Client: What chemical problem does this site on the clostridial HicA toxin pose for an antibody Fv?

The target sequence is: MGYTFTWDDIEKICRKLGMKKQGKTAVWKGVGPDGIKRTCVIHAKHKGNIGSGLAQKIATRELGFSSVEEMYNFLKAI

The starting heavy chain (HC) and light chain (LC) are: VH: EVQLVQSGAEVKKPGASVKVSCKASGYTSTSYFMYWVRQAPGQGLEWIGEIDTDDGITNFNEKFKSRATLTVDTSTSTAYLELSSLRSEDTAVYYCAREEKRTYWGQGTLVTVSS VL: DIQMTQSPSSLSASVGDRVTITCKASQNINYNVAWFQQKPGKAPKGLIRSANKLDSGVPSRFSGSGSGTDFTLTISSLQPEDFATYYCQQVNWDSGTFGQGTKVEIK

Modelled complex:
């Protein structure tokens, strides 16, 4: 796919969104770009690029971007 | 379309508890925050607290933290607010609101606390 | 807790006027503010999310702006049906505090 992400990228996105890591867990909570409260789980043990289907789910369902492209543009603006 | 239908009006005496229900009907999602707001007569909106239906974690306005309990029964799509040790200043309309892709509001439940 | 201070608490305006309502957060909330309209006897109705994103079905005369701590709701040309009370709400991950409200009366 044209947009690729690592789990490090997702963590950067969560930090820029102002999300808070819940203690020592993999869970991050905050308000997505759509103004809705969101929960995102970061699987930092998995190396390499996130699959395109999972990236779509993270962008739209977990974080609340309108598209993977919007999430990519958000990342690049960091 | 999601509709939030709340239980009927309640009359309570000081010191009692009340439990207000909020049932989602129609087209619904299981992953959302449900929050509760009240409005005393002639007053503004006051946030009580919220519950994340995914993990059951709650957050409360400090004013209500010791007296309020929020629960969700996902099998019935019903959220509950329980408020204990009622006082006359707890007389208000109580609303549930659900955040997913947009905000949905219940119709409100009048709770009257009088001796 | 994050406090939201609305001003003014009330205003009177004529049909066609531009109305501006402000809301100040006690700390930086980025763009995480929503605006609601409430008419007497009714549940609140959403107008704006994320400071400037108009909810579906809301007339384009409503707009929002601001970031950080200072936010504004604007009605560009007040209509008779806009007589209502308006609330801002901060939407933080662990709270959702409302401002005190602004009552808009038609002069």
């Amino acid at each position: 796919m044209g947009y690729t992400f690592t789990w490090d990228d997702i963590e950067k996105i969560c930090r820029k969104l102002g999300m808070k890591k819940q203690g020592k867990t993999a869970v991050w909570k905050g308000v997505g770009p759509d103004g809705i409260k969101r929960t995102c789980v970061i699987h930092a043990k998995h190396k390499g690029n996130i699959g395109s289907g999972l990236a779509q789910k993270i962008a739209t369902r977990e974080l609340g971007f309108s598209s993977v492209e919007e999430m990519y543009n958000f990342l690049k603006a960091i | 379309e999601v509709q939030l239908v709340q239980s009927g009006a309640e009359v309570k005496k000081p010191g009692a508890s009340v439990k207000v229900s909020c049932k989602a009907s129609g087209y619904t999602s299981t992953s959302y925050f449900m929050y509760w707001v009240r409005q005393a007569p002639g007053q503004g909106l006051e946030w009580i607290g919220e519950i994340d239906t995914d993990d059951g974690i709650t957050n409360f306005n400090e004013k209500f933290k010791s007296r309020a309990t929020l629960t969700v029964d996902t099998s019935t799509s019903t959220a509950y607010l329980e408020l204990s040790s009622l006082r006359s200043e707890d007389t208000a309309v109580y609303y549930c609101a659900r955040e997913e892709k947009r905000t949905y509001w219940g119709q409100g439940t009048l709770v009257t606390v009088s001796s | 807790d994050i406090q939201m201070t609305q001003s003014p608490s009330s205003l009177s305006a004529s049909v066609g006027d531009r109305v501006t309502i402000t809301c100040k957060a006690s700390q930086n909330i980025n763009y995480n503010v929503a605006w609601f309209q409430q008419k007497p006897g009714k549940a609140p109705k959403g107008l704006i999310r994320s400071a400037n994103k108009l909810d579906s079905g809301v007339p384009s005369r409503f707009s929002g702006s601001g970031s950080g701590t200072d936010f504004t709701l604007t009605i560009s040309s007040l209509q008779p049906e806009d007589f209502a009370t308006y609330y801002c709400q901060q939407v933080n991950w662990d709270s959702g505090t409302f401002g005190q409200g602004t009552k808009v009366e038609i002069k």

Consultant: The site mixes charged and hydrophobic side chains across strands, helices and glycine-containing loops. A binder must fit that uneven surface while compensating any polar groups it strips of water. All structures and binding effects discussed here are predicted, not measured. Numbering runs sequentially along each chain.

Client: Does LC Y31F improve recognition of the target?

Consultant: No, predicted recognition is about the same. Neither the starting design nor this variant has a reliable placement on the target, so removing the hydroxyl in CDR-L1 can't be tied to any contact. The start remains the baseline.

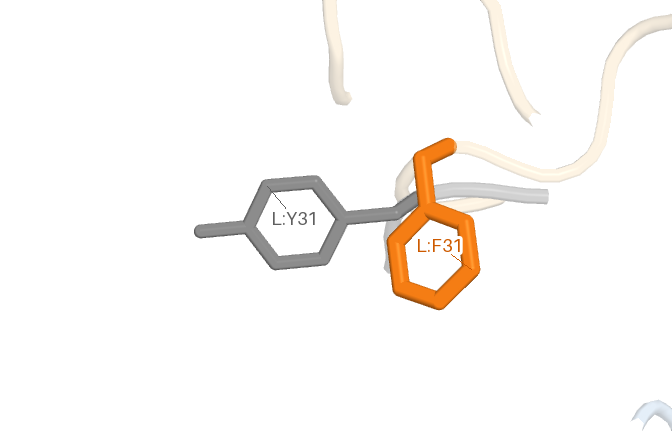
LC Y31F is shown with the old side chain gray and the new one orange; target residues, blue in these close-ups, are too distant to appear here. Dashes in these pictures mark polar contacts in a single prediction; the discussion ignores those that don't recur across predictions.

Client: LC N92S: good idea or bad idea for binding?

Consultant: Good idea; predicted affinity rises. The complex now takes a defined pose, with a backbone hydrogen bond between LC Ser92 in CDR-L3 and target Lys37. The smaller side chain may let the loop settle against that strand. This becomes the baseline.

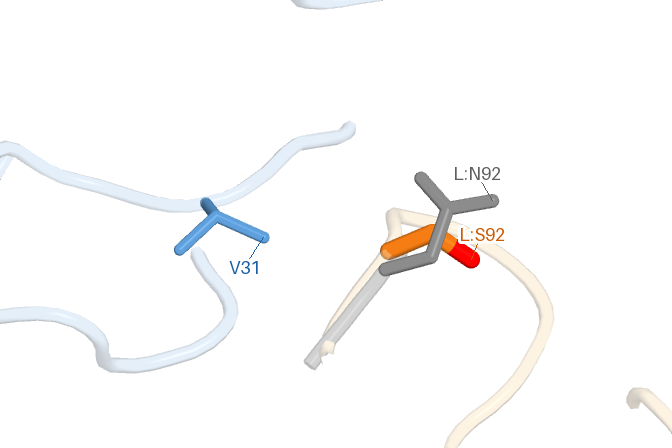
LC N92S is shown beside target Val31.

Client: Rate HC D52Y + LC S95V as positive, negative or null for affinity.

Consultant: Negative, the predictions say. In the baseline, HC Asp52 in CDR-H2 forms a salt bridge with target Lys29 and a hydrogen bond to target Thr39, while LC Ser95 in CDR-L3 has a backbone hydrogen bond to target Lys37. The variant has no dependable pose. Lost charge or a branched valine disturbing the loop could be responsible, and neither edit is kept.

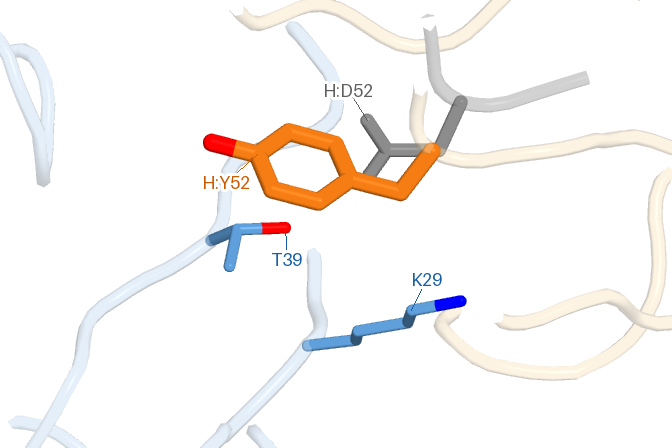
HC D52Y is shown with target Lys29 and Thr39.

Client: Does LC V91D improve recognition?

Consultant: No, predicted recognition worsens sharply. LC Val91 in CDR-L3 rests against target Val31 and Lys37, and with aspartate the placement becomes uncertain. Burying a carboxylate beside valine probably costs more than the nearby lysine repays. The baseline stands.

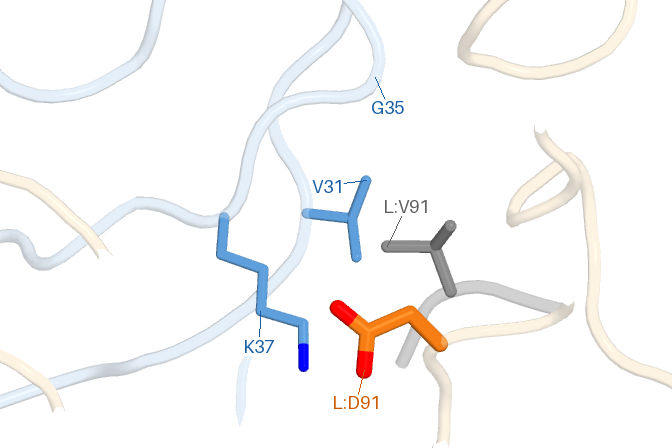
LC V91D is overlaid on the baseline pose, with target Val31, Gly35 and Lys37.

Client: Is HC F33D + HC E99L + LC V91E a good idea or a bad one?

Consultant: Bad idea; modelled binding drops steeply. In the baseline, HC Phe33 in CDR-H1 lies against target Lys37, HC Glu99 in CDR-H3 against target Ile36, and LC Val91 against target Val31 and Lys37. No clear pose survives. Lysine's long hydrocarbon stem may need nonpolar neighbors here, although the blame can't be divided among the edits. All are dropped.

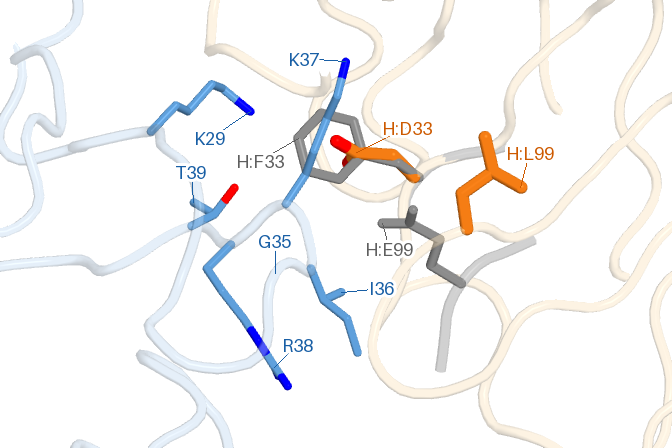
HC F33D + HC E99L is overlaid on the baseline pose, near target Ile36, Lys37 and Arg38.

Client: How would you rate HC F33W + LC N32H for affinity?

Consultant: Negative, by prediction. HC Phe33 touches target Lys37, and LC Asn32 in CDR-L1 touches target Val31. With both enlarged, the Fv has no trustworthy placement, leaving no new contacts to explain the result. The baseline is unchanged.

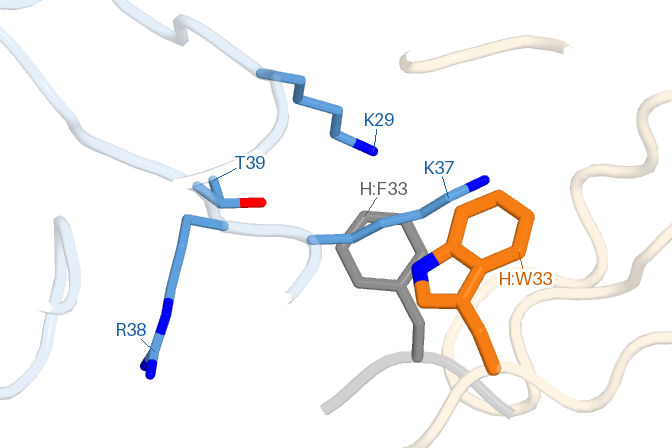
HC F33W is shown with target Lys29, Lys37, Arg38 and Thr39.

Client: Does HC F33W + LC N30Y + LC N32H confer better recognition?

Consultant: Yes, predicted recognition improves. In CDR-L1, LC Asn30 has no lasting contact, whereas Tyr30 lies against target Gly18. LC His32 keeps the packing on target Val31 and adds hydrogen bonds to the backbones of target Leu17 and Val31. HC Trp33 covers target Lys37.

The pose also shifts. LC Tyr31 meets target Leu17, LC Arg49 bonds to the target Asp34 backbone, and LC Lys53 pairs with target Glu70. HC Tyr35 and Glu50 lose their packing against target Lys37, and HC Asp52 loses its salt bridge to target Lys29.

Only LC N30Y separates this variant from the previous one, so it makes the difference in this combination, perhaps because glycine leaves room for a flat ring. All three edits enter the baseline.

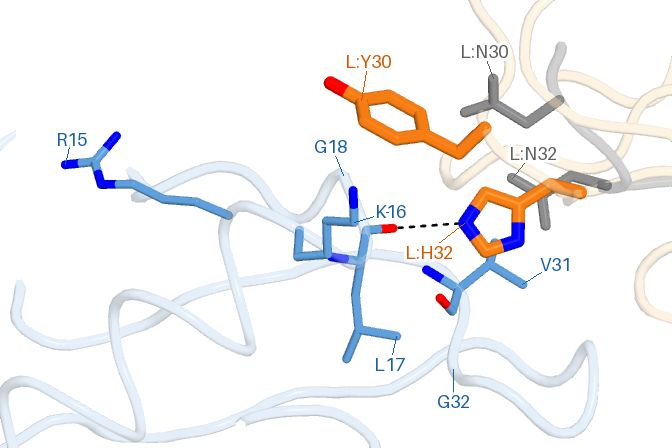
LC N30Y + LC N32H is shown with target residues including Leu17, Gly18 and Val31.

Client: HC E50T + LC S92Y: good or bad for binding?

Consultant: Bad; expected binding falls a long way. HC Glu50 in CDR-H2 has a salt bridge to target Lys37, and LC Ser92 has its backbone bond to the same residue. The variant lacks a settled pose. Threonine can't supply the charge and tyrosine may crowd the loop, so either could matter. Neither is kept.

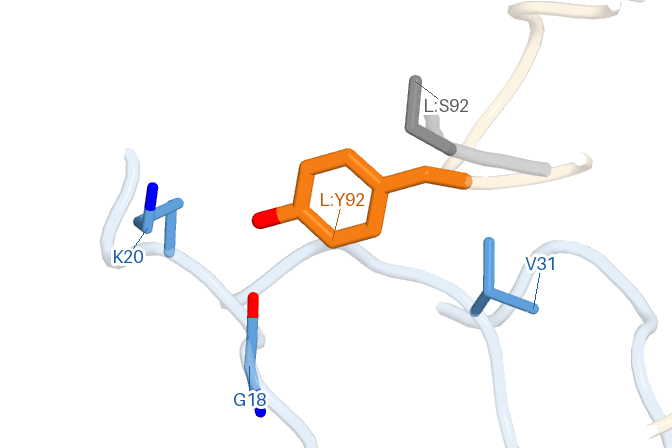
LC S92Y is overlaid on the baseline pose, with target Gly18, Lys20 and Val31.

Client: Rate HC E99M + LC Y31F for affinity.

Consultant: Positive, going by the predictions. HC Glu99 has no stable contact in this baseline, and methionine only grazes target Gly35. LC Phe31 retains tyrosine's contacts with target Leu17 and Pro33 and adds target Phe74, while HC Tyr35 regains target Lys37. A ring without a hydroxyl plausibly suits that hydrophobic patch now that the pose is defined, but neither edit is isolated here. Both join the baseline.

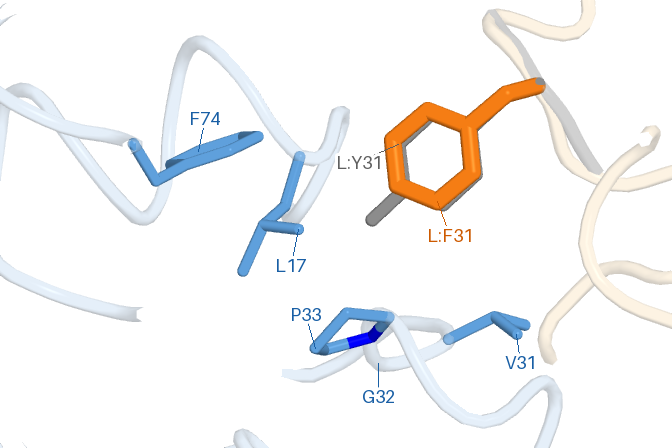
LC Y31F is shown with target residues including Leu17, Pro33 and Phe74.

Client: Does LC S50N improve recognition?

Consultant: No, computed recognition is much worse. LC Ser50 in CDR-L2 hydrogen-bonds to the backbones of target Pro33 and Gly35, and asparagine keeps only the first bond. LC Lys53 also loses target Glu70, and LC Val91 loses target Val31, suggesting that the longer side chain pushes the surfaces apart. Serine stays.

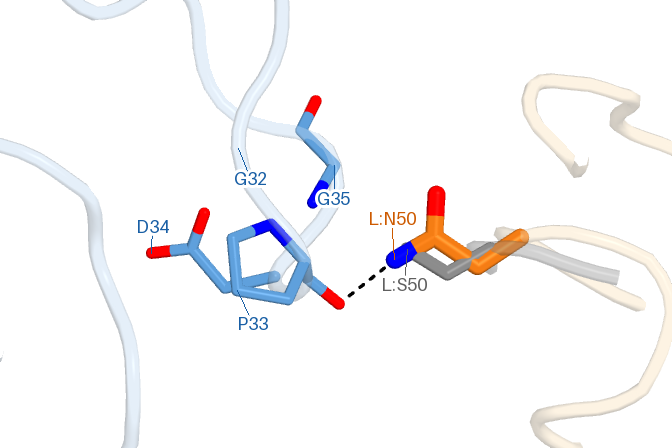
LC S50N is shown with target Gly32, Pro33, Asp34 and Gly35.

Client: And LC N52G, good idea or bad?

Consultant: Good idea; modelled affinity rises. Neither residue at this CDR-L2 position holds a contact with the target, so contacts don't explain the gain. Glycine might ease the backbone turn between LC Ser50 and Lys53. The edit carries forward.

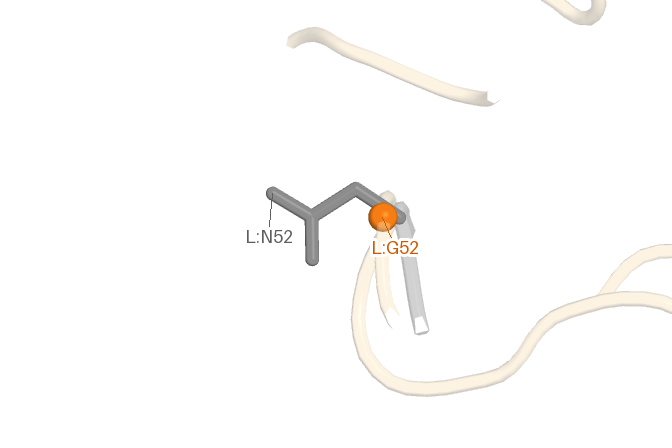
LC N52G is shown, with no target residue near enough to draw.

Client: Is HC K101Y + LC S92Y + LC W93D positive, negative or null?

Consultant: Strongly negative for predicted affinity. HC Lys101 in CDR-H3 has no regular partner on the target, but LC Trp93 in CDR-L3 spreads over target Lys29, Gly30 and Lys37. Both it and LC Ser92 have backbone bonds to that last lysine. The variant can't be placed reliably. Losing the broad indole is one plausible cause, and bulk at LC position 92 is another. The baseline stands.

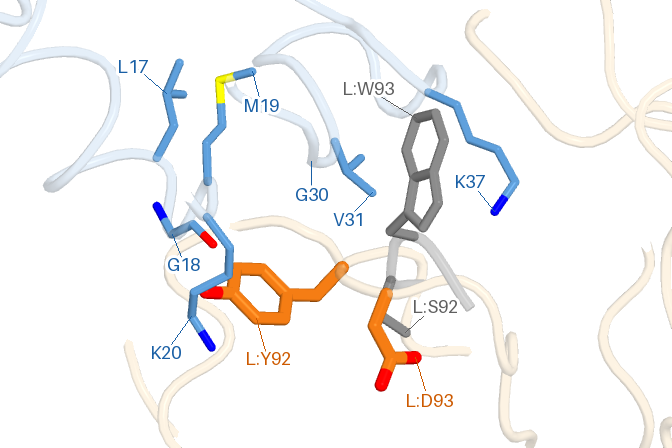
LC S92Y + LC W93D is overlaid on the baseline pose, near target Gly30, Val31 and Lys37.

Client: Does HC D54E give better recognition?

Consultant: No, predicted recognition is essentially unaffected. This CDR-H2 edit lengthens the side chain while preserving its charge, and neither version engages the target consistently. Aspartate stays.

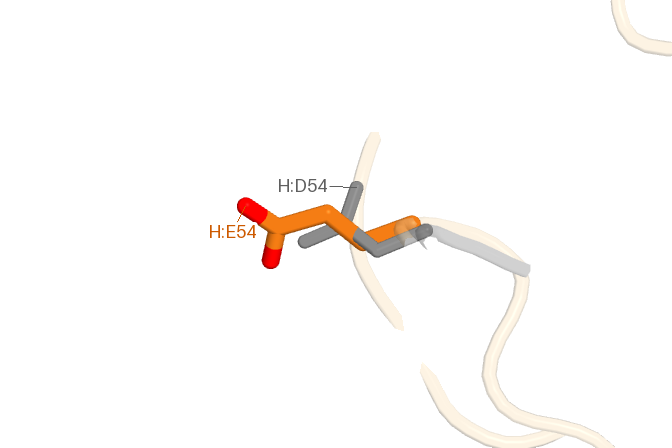
HC D54E is shown, with no target residue in drawing range.

Client: LC R49L: good idea or bad idea?

Consultant: Bad idea; predicted binding drops heavily. Although it is a framework residue, LC Arg49 hydrogen-bonds to the backbone of target Asp34. Leucine's side chain has no donor and finds no lasting contact, and the salt bridge from LC Lys53 to target Glu70 goes too. Arginine may brace this whole edge, and it is retained.

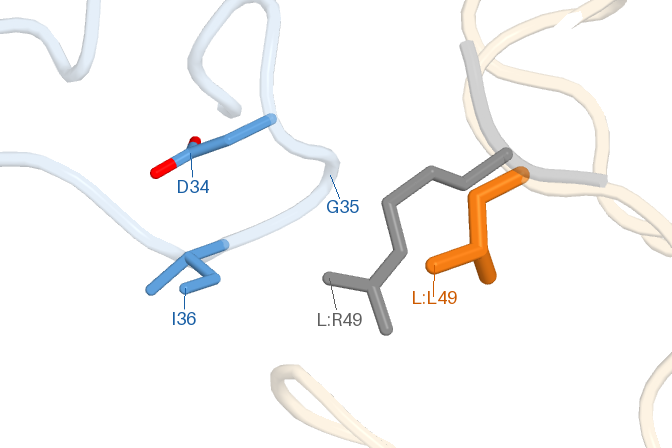
LC R49L is shown with target Asp34, Gly35 and Ile36.

Client: Rate HC Y35W + LC S50Y for affinity.

Consultant: Negative, and by a wide predicted margin. HC Tyr35 in CDR-H1 flanks target Lys37, and LC Ser50 bonds to the backbone at target Pro33 and Gly35. With the larger residues, no convincing pose emerges. Crowding at LC position 50 would fit the asparagine result, though the tryptophan may contribute. Both edits are discarded.

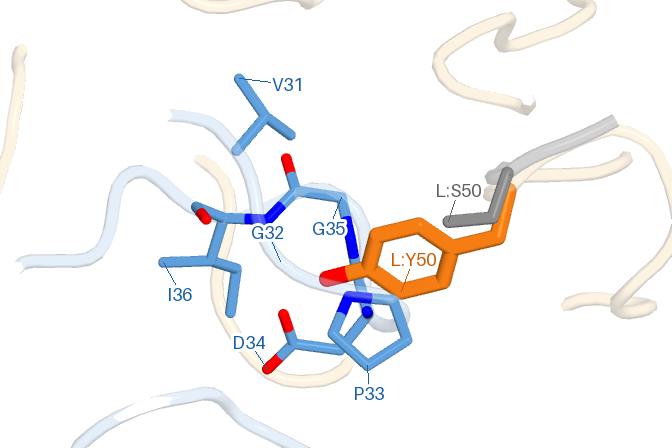
LC S50Y is overlaid on the baseline pose, with target Val31 through Ile36.

Client: Does HC W33Y + LC S92Y + LC W93E improve recognition?

Consultant: No, recognition is predicted to be far worse. All three original residues engage target Lys37, through packing or backbone bonds, and replacing them leaves the pose unresolved. Losing two indoles may uncover that strand. Every variant containing LC S92Y fares badly, but it never appears alone. The baseline holds.

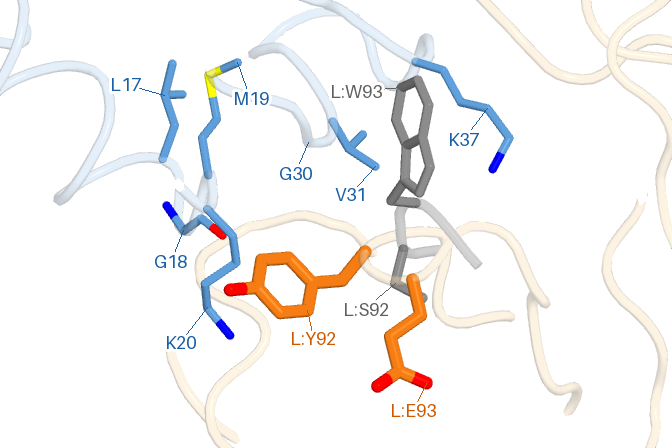
LC S92Y + LC W93E is overlaid on the baseline pose, near target Gly30, Val31 and Lys37.

Client: HC Y32P: good or bad for binding?

Consultant: Good; expected affinity rises. Neither tyrosine nor proline maintains a target contact, but nearby HC Thr30 now rests on target Ile36. Proline restricts the backbone and may hold CDR-H1 in a more suitable shape. This becomes the baseline.

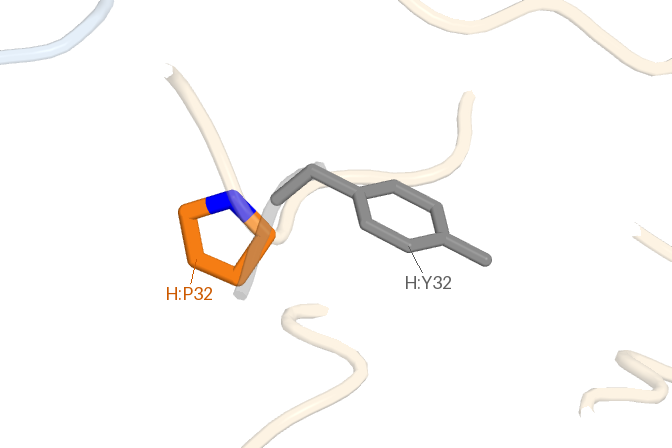
HC Y32P is shown, with no target residue close enough to include.

Client: Which design is best overall?

Consultant: That latest baseline, which is predicted to be far better than the start and has a confidently modelled interface. It carries HC Y32P + F33W + E99M and LC N30Y + Y31F + N32H + N52G + N92S.

Its sequence is: VH: EVQLVQSGAEVKKPGASVKVSCKASGYTSTSPWMYWVRQAPGQGLEWIGEIDTDDGITNFNEKFKSRATLTVDTSTSTAYLELSSLRSEDTAVYYCARMEKRTYWGQGTLVTVSS VL: DIQMTQSPSSLSASVGDRVTITCKASQNIYFHVAWFQQKPGKAPKGLIRSAGKLDSGVPSRFSGSGSGTDFTLTISSLQPEDFATYYCQQVSWDSGTFGQGTKVEIK

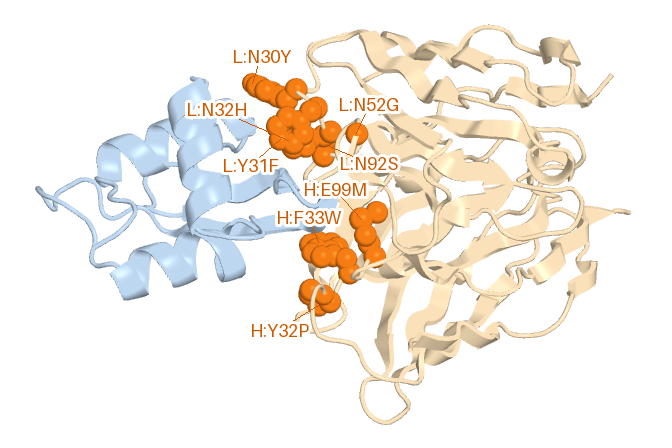
The final complex is shown with the target pale blue, the binder pale orange and side chains that differ from the start as orange spheres.

Client: So what does this target want from a binder?

Consultant: The predictions favor surrounding target Lys37 with aromatic side chains at HC Trp33, HC Tyr35 and LC Trp93, plus a carboxylate at HC Glu50. LC Ser92 and Trp93 add backbone bonds to it, while nonpolar LC Val91 meets target Val31.

They also favor rings in CDR-L1: LC Tyr30 over target Leu17 and Gly18, LC Phe31 against target Leu17, Pro33 and Phe74, and LC His32 bonding to exposed backbone. The target loop from Pro33 to Gly35 suits hydrogen-bond donors, namely LC Arg49, a small Ser50 and Lys53, which also pairs with target Glu70. LC Gly52 and HC Pro32 appear to help indirectly, perhaps through loop shape.

They disfavor an acid at LC position 91, extra bulk at LC position 50 and leucine in place of LC Arg49. On the weaker evidence of combined edits, they also argue against tyrosine at LC position 92 and against swapping the aromatics around target Lys37 for acids.